Amino acid replacements in an antibody Fv against an Rrf2 family regulator

The target is an Rrf2 family transcriptional regulator from Bacillota: MISTKGRYSIRILLDLAEHRNGGYIPMKEVAARQDISLKYIEKLMPALKAAGFIESVHGIGGGYRLAREPETYTLWDILLRSEGDLAPVSCLKDGAGACARAADCRTLPVWEGYYRVTREYFSGVTLADLMSLPQGDNYVI

The starting Fv, with its residues marked HC (heavy chain) or LC (light chain) and numbered sequentially along each chain: VH: QVQLVQSGAEVKKPGASVKVSCKASGYIFTHRRMHWVRQAPGQGLEWMGYINPRFGLIKYNEKFRGKATMTSDTSASTAYMELSSLRSDDTAVYYCARQPLTGDLEAYWGQGTTVTVSS VL: DIVMTQSPSTLSASVGDRVTITCKASQDVSNLLAWYQQKPGKAPKLLISDANRLASGVPSRFSGSGSGTEFTLTISSLQPDDFATYFCQQLYSSPLTFGQGTKLEIK

Co-folded model of the target and the binder:
């Protein structure tokens, strides 16, 4: 489900969106502002880059920036790509196909409903939406 | 079943205003943005903007800023679009729409509201 | 504004034909492109989302491909129900612009 990987990925990408200046942002600045260890941010960045969410440049003035406009990043997409899977049960995983017990499983419709509502909920929020809200200095997602 | 039901056709004179409604059902209204799209007679589709009813956030296509005003009433699950200072070139069909989610395979459109502006 | 240019503007074809409609974006829109079908007097209907994902209830003869700036909608074997106008829309950056449309007519 949703773990520290997902929550911190949202915070990192939102930080890049809010400090967007046309250049690249050093990882140490993101770490300091978000109070996330640099070592942990370094663990998250490969998946975010593989997802196409960030671009990087090496050397002096190097760092990271958003690859796309903040409006194109839904919280659902960020969570899905950082966690790898958000299905509440294995039968609903992307690429799982039909579950062998799906026709006989009395609880599967409940999990399907939960998954659908959760996807709709998070897909209704983008980084651009979050940037437009009053900043909560103590918010931790 | 998700449904978007719009108010009926309107005939207006130049200089008047019109308010089109879009009542949503079959989902939680505040979970999704509501978009507005217009289609002039014999022409293509133009995106006018959206309202995010969860936060009251509105994004206008700059072409329609000052012409269109988007609002919503969350207690009625209804989005509104008001067009002011109507001119003959505002004659069009106006749609409300719920755009597809990333990873979602569905979109929903209202039936359209024809607004005719004639002297 | 991102300009979406469809080609051709009008296409005449016969039942059973394979047709391809192209949509070009004036800048990179990633895979954030949708295709719609519209019949006279009706609201548009989603055919393809995310450039290549077939929408619910849409026949498998429809397919989409492309990313970045060039996209195609393909109908592998035209049926009588497919004669309509087709629009692409980029969902990358506001304003979320549509192509001008491609009218598919019976030959």
């Amino acid at each position: 489900m949703i773990s520290t990987k997902g929550r911190y990925s949202i915070r990192i990408l939102l930080d890049l969106a809010e400090h967007r200046n046309g250049g690249y942002i050093p990882m140490k600045e993101v770490a300091a502002r978000q109070d996330i260890s640099l070592k942990y941010i370094e663990k998250l960045m490969p998946a975010l880059k593989a997802a196409g969410f960030i671009e990087s440049v090496h050397g002096i003035g190097g760092g990271y920036r958003l690859a796309r406009e903040p409006e194109t990043y839904t919280l659902w997409d960020i969570l899905l790509r950082s966690e790898g899977d958000l299905a509440p049960v294995s039968c609903l995983k992307d690429g799982a196909g039909a579950c062998a017990r799906a026709a006989d499983c009395r609880t599967l419709p409940v999990w399907e409903g939960y998954y659908r509502v959760t996807r709709e909920y998070f897909s209704g929020v983008t980084l651009a939406d979050l940037m437009s809200l009053p900043q909560g200095d103590n918010y931790v997602i | 079943q998700v449904q978007l039901v719009q108010s009926g056709a309107e005939v207006k004179k130049p200089g008047a205003s019109v308010k089109v409604s879009c009542k949503a059902s079959g989902y939680i209204f505040t979970h999704r943005r509501m978009h507005w799209v217009r289609q002039a007679p014999g022409q293509g589709l133009e995106w006018m903007g959206y309202i995010n009813p969860r936060f009251g956030l509105i994004k206008y296509n700059e072409k329609f800023r000052g012409k269109a005003t988007m609002t919503s009433d969350t207690s009625a699950s209804t989005a509104y679009m008001e067009l002011s200072s109507l001119r003959s070139d505002d004659t069009a069909v106006y749609y409300c729409a719920r755009q597809p989610l990333t990873g979602d395979l569905e979109a929903y459109w209202g039936q359209g509201t024809t607004v005719t502006v004639s002297s | 504004d991102i300009v979406m240019t469809q080609s051709p503007s009008t296409l005449s074809a016969s039942v059973g034909d394979r047709v391809t409609i192209t949509c070009k974006a004036s800048q990179d829109v990633s895979n954030l492109l949708a295709w719609y079908q519209q019949k006279p007097g009706k609201a548009p209907k989603l055919l393809i989302s995310d450039a290549n994902r077939l929408a619910s209830g849409v026949p498998s003869r429809f397919s989409g491909s492309g990313s970045g700036t060039e996209f195609t909608l393909t109908i592998s074997s035209l049926q009588p129900d497919d004669f309509a106008t087709y629009f692409c829309q980029q969902l990358y950056s506001s304003p979320l612009t549509f192509g001008q449309g491609t009218k598919l007519e019976i030959k």

However plausible they seem, the structures and binding effects described here are predictions, not measurements.

The first mutant changes HC His31 to Tyr and HC Asn52 to Arg. The histidine rests against target Tyr121, while the asparagine hydrogen bonds to target Asp129 and the Gly124 backbone. Predicted affinity is far lower, and no reliable binding pose emerges. Arginine may be too long for the asparagine's place.

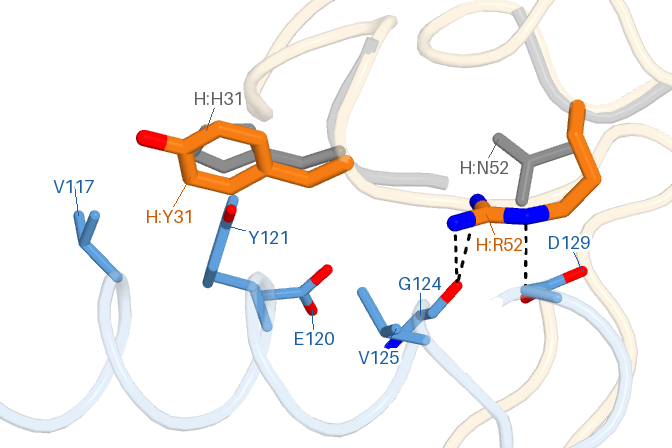
HC His31 to Tyr and HC Asn52 to Arg near target Tyr121 and Asp129, with old side chains gray, new ones orange and target residues blue. Dashes in these pictures mark polar contacts in a single prediction; only those that persist from model to model count as bonds in the text.

Next come HC Arg33 to Lys and LC Leu32 to Phe. The arginine forms a salt bridge with target Asp129 and a hydrogen bond with Thr126, and the leucine touches target Thr72. Predicted affinity increases, making this the parent sequence for further replacements. Lysine keeps the salt bridge, phenylalanine reaches target Arg68 as well as Thr72, and LC Tyr92 gains a hydrogen bond to the target's Glu69 backbone. The ring's broader coverage may help, though neither replacement is tested alone.

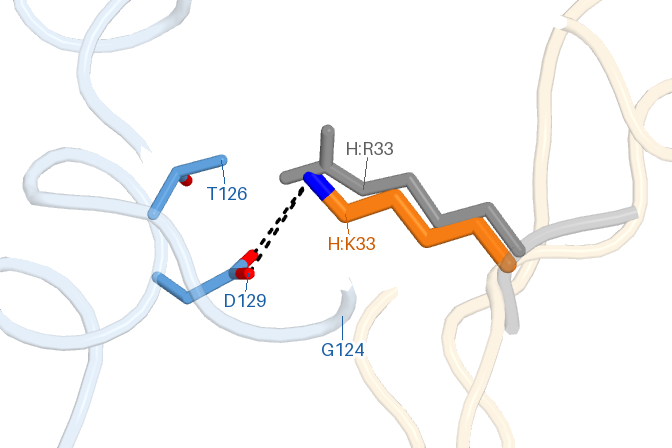
HC Arg33 to Lys beside target Thr126 and Asp129.

HC Thr102 to Pro alters a residue that grazes target Asp77, and LC Ser94 to Val one that hydrogen bonds to target Glu71. The pair comes out ahead in the prediction and joins the parent sequence. Proline brushes target Thr72 and Thr74, while valine lies against Glu71. That glutamate gains a salt bridge to HC Lys33 and a hydrogen bond from HC Tyr50, and the lysine also bonds to target Thr126. This network probably more than repays the serine's lost bonds.

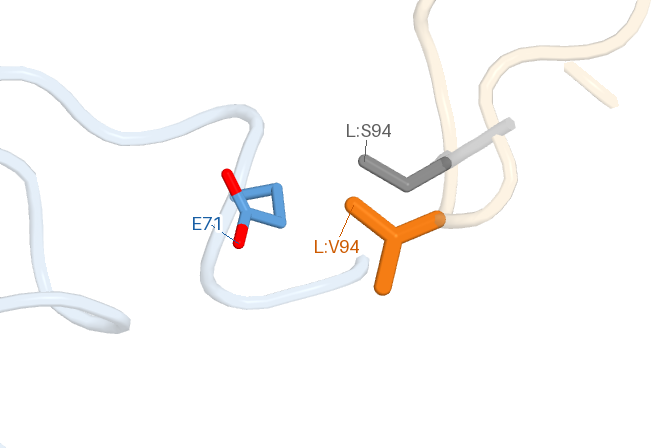
LC Ser94 to Val beside target Glu71.

The next mutant combines HC Lys33 to Arg, HC Lys59 to Leu and LC Tyr92 to Phe. HC Lys33 links target Glu71, Thr126 and Asp129, HC Lys59 skims target Glu71 and Ser132, and the tyrosine covers target Arg68, Glu69 and Thr72. Predicted affinity decreases sharply. With no dependable pose, a disturbed network around HC Lys33 is only one possible cause.

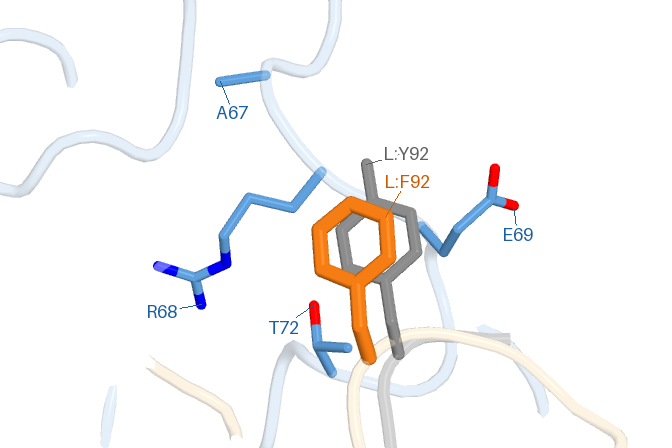
LC Tyr92 to Phe near target Arg68, Glu69 and Thr72.

HC Arg32 to Gly, HC Asn52 to His and HC Arg54 to Pro follow. The first has no steady target contact, the second bonds to target Gly124 and Asp129, and the third touches target Tyr121 and Val125, bonding to the former's backbone. Together they are predicted to destabilize the complex severely, leaving its arrangement uncertain. Glycine loosens a backbone and proline restricts it, so the loops may change shape.

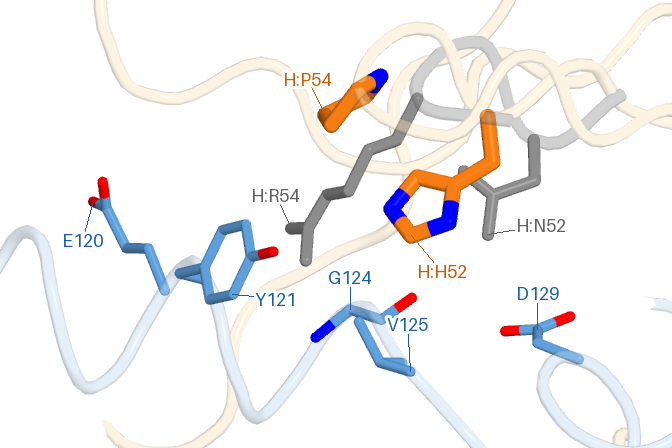
HC Asn52 to His and HC Arg54 to Pro near target Tyr121, Gly124 and Asp129.

HC His31 to Phe and HC Asn52 to Leu revisit the contact with target Tyr121 and the bonds to Gly124 and Asp129. Predicted affinity is about unchanged, so the parent sequence stays. Phenylalanine spreads across target Val117, Glu120 and Tyr121, while leucine touches Asp129 without bonding. HC Tyr50 switches from target Glu71 to Asp129, and HC Lys33 loses target Glu71 and Thr126. Better packing may be offsetting a poorer polar network.

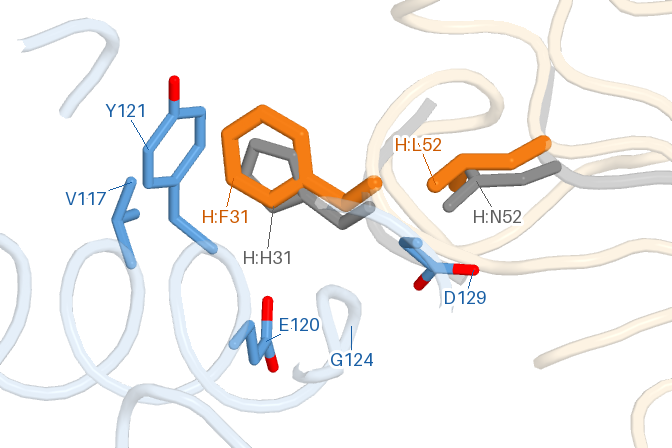
HC His31 to Phe and HC Asn52 to Leu near target Val117, Tyr121 and Asp129.

LC Leu91 to His and LC Tyr92 to Asn change neighbours, one grazing target Thr72 and the other lying across Arg68, Glu69 and Thr72. This mutant comes out far behind in the prediction and cannot be placed reliably. Asparagine is probably too small to cover the tyrosine's patch.

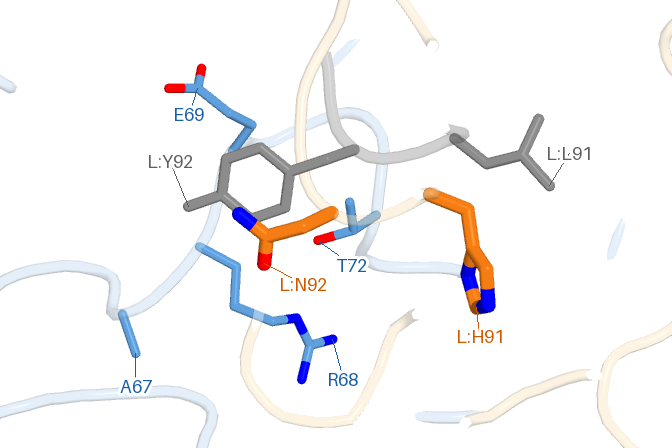
LC Leu91 to His and LC Tyr92 to Asn near target Glu69 and Thr72.

Another mutant carries HC Asn52 to Leu, HC Arg98 to Ser and LC Tyr92 to Gln. The asparagine bonds to target Gly124 and Asp129, the arginine has no lasting target contact, and the tyrosine sits on the target's Arg68 patch. Predicted affinity is much lower, with no settled pose. Since the same leucine was tolerated alongside HC Phe31, suspicion leans toward the other replacements.

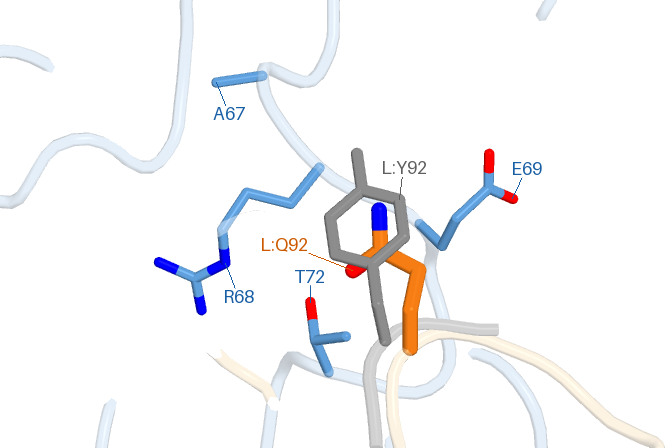
LC Tyr92 to Gln beside target Arg68 and Glu69.

HC Asn52 to Arg with LC Tyr92 to Leu again alters the partners of target Asp129 and the Arg68 patch. Predicted affinity decreases steeply, and no trustworthy contacts remain. Arginine could in principle pair with the aspartate, but both mutants placing it here fare badly, suggesting that charge alone is insufficient.

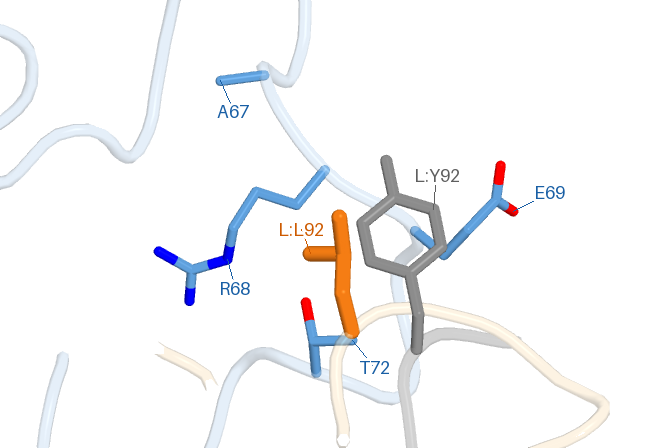
LC Tyr92 to Leu beside target Arg68 and Thr72.

HC Tyr50 to Trp and LC Tyr92 to Thr exchange a ring that bonds to target Glu71 and one that covers the Arg68 patch. They are predicted to destabilize the complex. Tryptophan only grazes target Asp129, threonine makes glancing contacts, and the bonds to target Thr126 and Gly124 disappear. Neither newcomer seems to fit as closely as tyrosine.

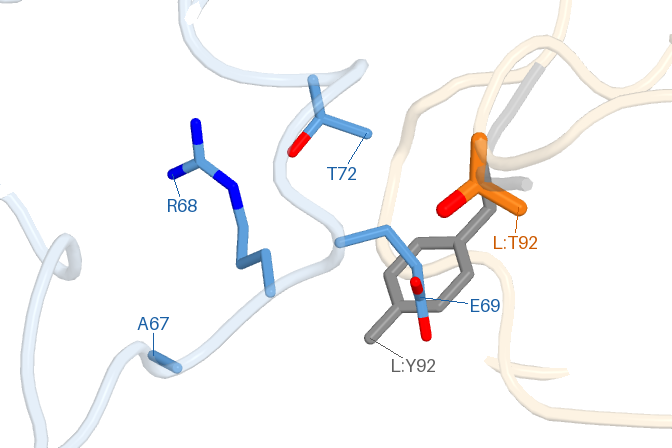
LC Tyr92 to Thr near target Glu69 and Thr72.

Next are HC Asn52 to Pro, HC Leu101 to Pro and LC Ser93 to Gly. On the target, the asparagine bonds to Gly124 and Asp129, the leucine meets Ser123 and the serine meets Glu69. Predicted affinity is far lower, and the pose is unresolved. Proline cannot donate hydrogen bonds, and any of these replacements could reshape a loop.

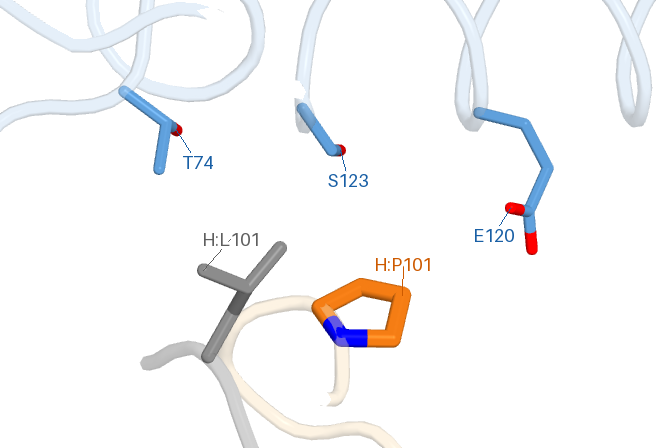
HC Leu101 to Pro, laid onto the parent's pose, near target Thr74, Glu120 and Ser123.

LC Phe32 to Leu and LC Tyr92 to Lys replace two rings that share target Arg68 and Thr72. The mutant comes out far behind in the prediction, without a credible pose. Lost aromatic packing and a positive charge near that arginine are both plausible causes.

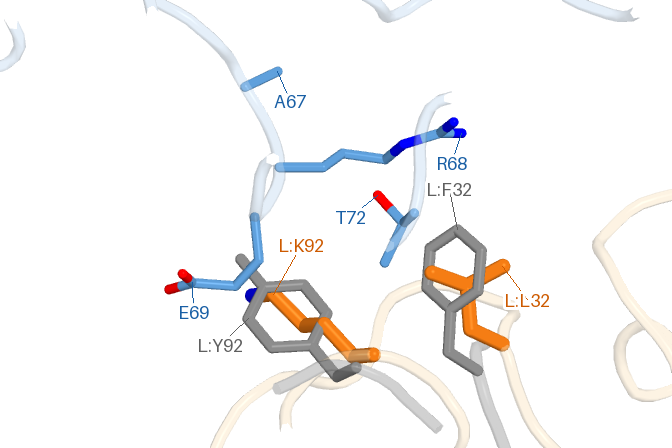
LC Phe32 to Leu and LC Tyr92 to Lys near target Arg68 and Thr72.

HC Phe55 to Leu, HC Leu101 to Phe and LC Tyr92 to Phe involve, respectively, contacts with target Val125 and Leu133, with Ser123, and with the Arg68 patch. Predicted affinity decreases. HC Leu55 trades target Leu133 for Asp129, HC Phe101 still meets target Ser123, and LC Phe92 loses target Thr72. The lost packing apparently outweighs a salt bridge gained between HC Arg98 and target Glu120.

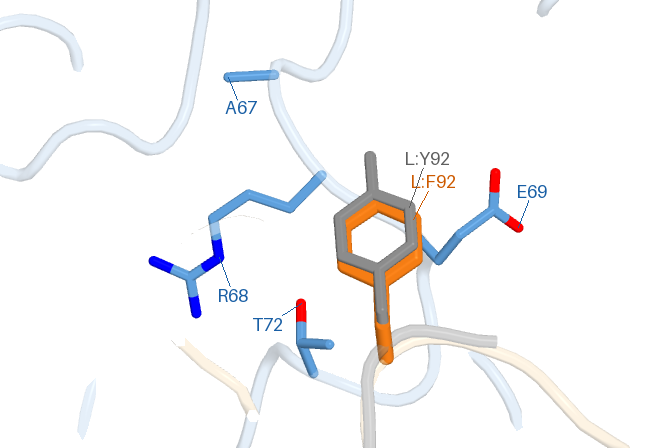
LC Tyr92 to Phe beside target Arg68, Glu69 and Thr72.

HC His31 to Phe and HC Arg54 to Leu change two residues touching target Tyr121, while LC Ser30 to Asn changes one with no steady contact. Predicted affinity is higher, and all three enter the parent sequence. Phenylalanine again spans target Val117, Glu120 and Tyr121, leucine lies against Tyr121 without the arginine's backbone bond, and the new asparagine brushes target Arg68. HC Asn52 loses its bond to target Gly124 but keeps Asp129. Hydrophobic cover on the target helix likely pays off now that the network around HC Lys33 survives.

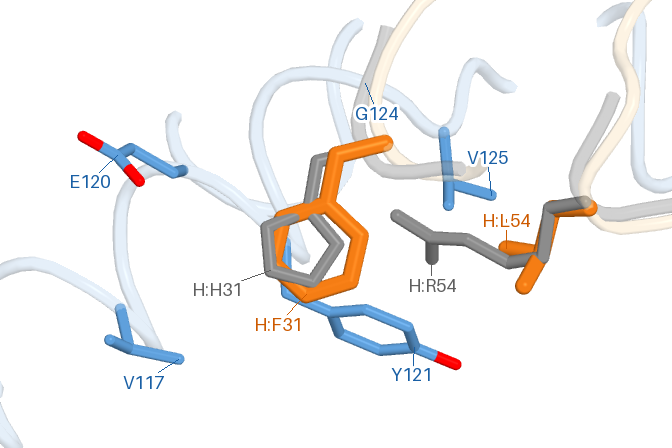
HC His31 to Phe and HC Arg54 to Leu near target Val117, Glu120 and Tyr121.

LC Asn30 to Gly, LC Phe32 to Leu and LC Tyr92 to Asp all alter residues that reach target Arg68. They are predicted to destabilize the complex. None now touches that arginine: leucine keeps only target Thr72, and aspartate skims Glu69 and Thr72 without the tyrosine's bond to the Glu69 backbone. The smaller side chains probably leave this patch uncovered.

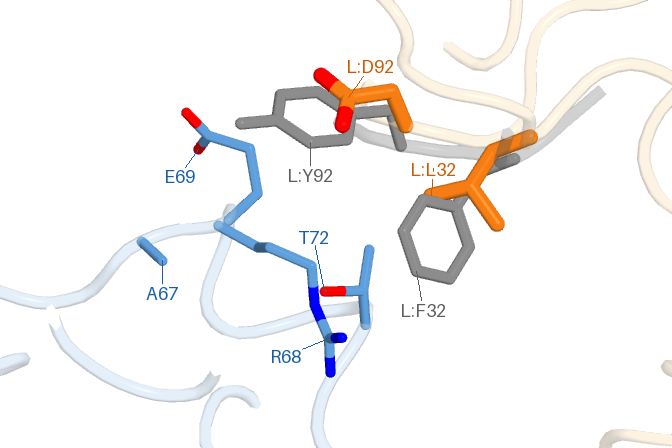
LC Phe32 to Leu and LC Tyr92 to Asp near target Arg68, Glu69 and Thr72.

HC Asn52 to Phe is paired with HC Leu57 to Glu. The asparagine bonds to target Asp129, and the leucine lies along Asp129, Ser132 and Leu133. Predicted affinity is lower. Phenylalanine contacts target Gly124, Val125 and Asp129, while glutamate bonds to target Ser132 but brings its negative charge close to Asp129. The bonds from HC Lys33 and HC Tyr50 to target Glu71 vanish, as does the one to Thr126, so repulsion and a broken network may both contribute.

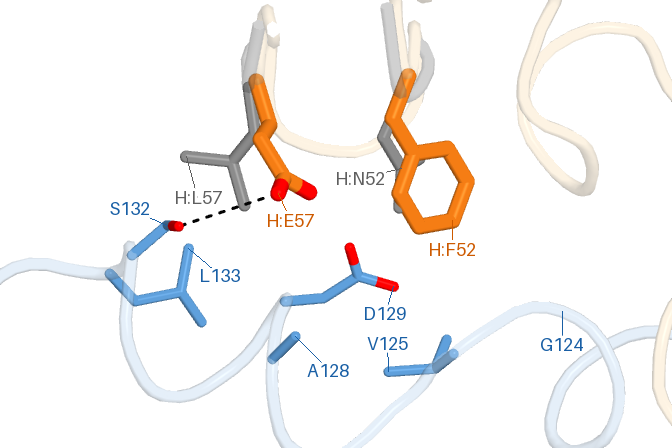
HC Asn52 to Phe and HC Leu57 to Glu near target Val125, Asp129 and Ser132.

HC Phe31 to His, HC Pro102 to Thr and LC Tyr92 to Arg affect packing on the target's Tyr121 helix, light contact with Thr72 and Thr74, and the Arg68 patch. Predicted affinity decreases greatly. Histidine keeps only target Tyr121, threonine grazes Thr72, and arginine touches target Arg68 and bonds to the Ala67 backbone but leaves Glu69 and Thr72. Reduced packing on both patches is the likely cost.

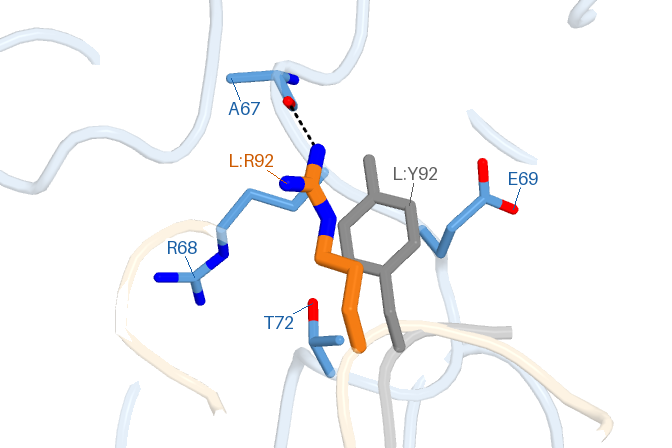
LC Tyr92 to Arg beside target Ala67 and Arg68.

The best design carries HC Phe31, Lys33, Leu54 and Pro102 with LC Asn30, Phe32 and Val94. Its interface is confidently modelled, and it comes out far ahead of the starting Fv in the prediction.

Its sequence: VH: QVQLVQSGAEVKKPGASVKVSCKASGYIFTFRKMHWVRQAPGQGLEWMGYINPLFGLIKYNEKFRGKATMTSDTSASTAYMELSSLRSDDTAVYYCARQPLPGDLEAYWGQGTTVTVSS VL: DIVMTQSPSTLSASVGDRVTITCKASQDVNNFLAWYQQKPGKAPKLLISDANRLASGVPSRFSGSGSGTEFTLTISSLQPDDFATYFCQQLYSVPLTFGQGTKLEIK

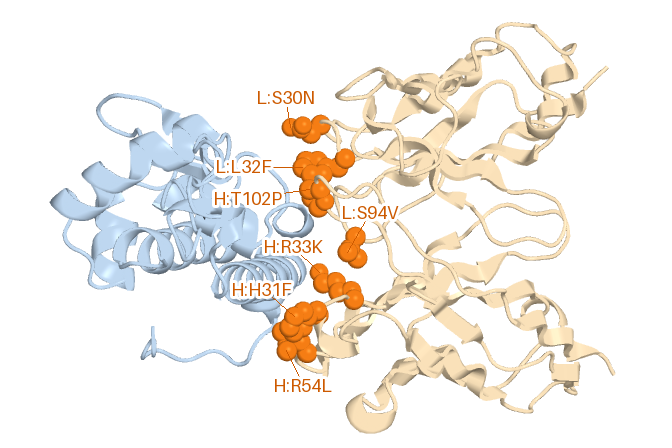
The final complex, with the target pale blue, the binder pale orange and side chains that differ from the start as orange spheres.

The predictions favor hydrophobic packing around a polar core, although replacements always came in groups, so individual roles are inferred. Target Val117 and Tyr121 suit an aromatic ring at HC position 31 with HC Leu54 nearby, while target Val125 and Leu133 suit HC Phe55 and HC Leu57. The target's acidic Glu71 and Asp129 call for a positive charge and hydrogen bond donors, supplied by HC Lys33, Tyr50 and Asn52, with compact LC Val94 alongside. Target Arg68, Glu69 and Thr72 favor the rings of LC Phe32 and LC Tyr92, and every mutant lacking that tyrosine falls behind. The predictions also argue against bulky residues at HC position 52, a negative charge beside target Asp129, and proline in place of the hydrogen bonding or packing residues at HC positions 52 and 54.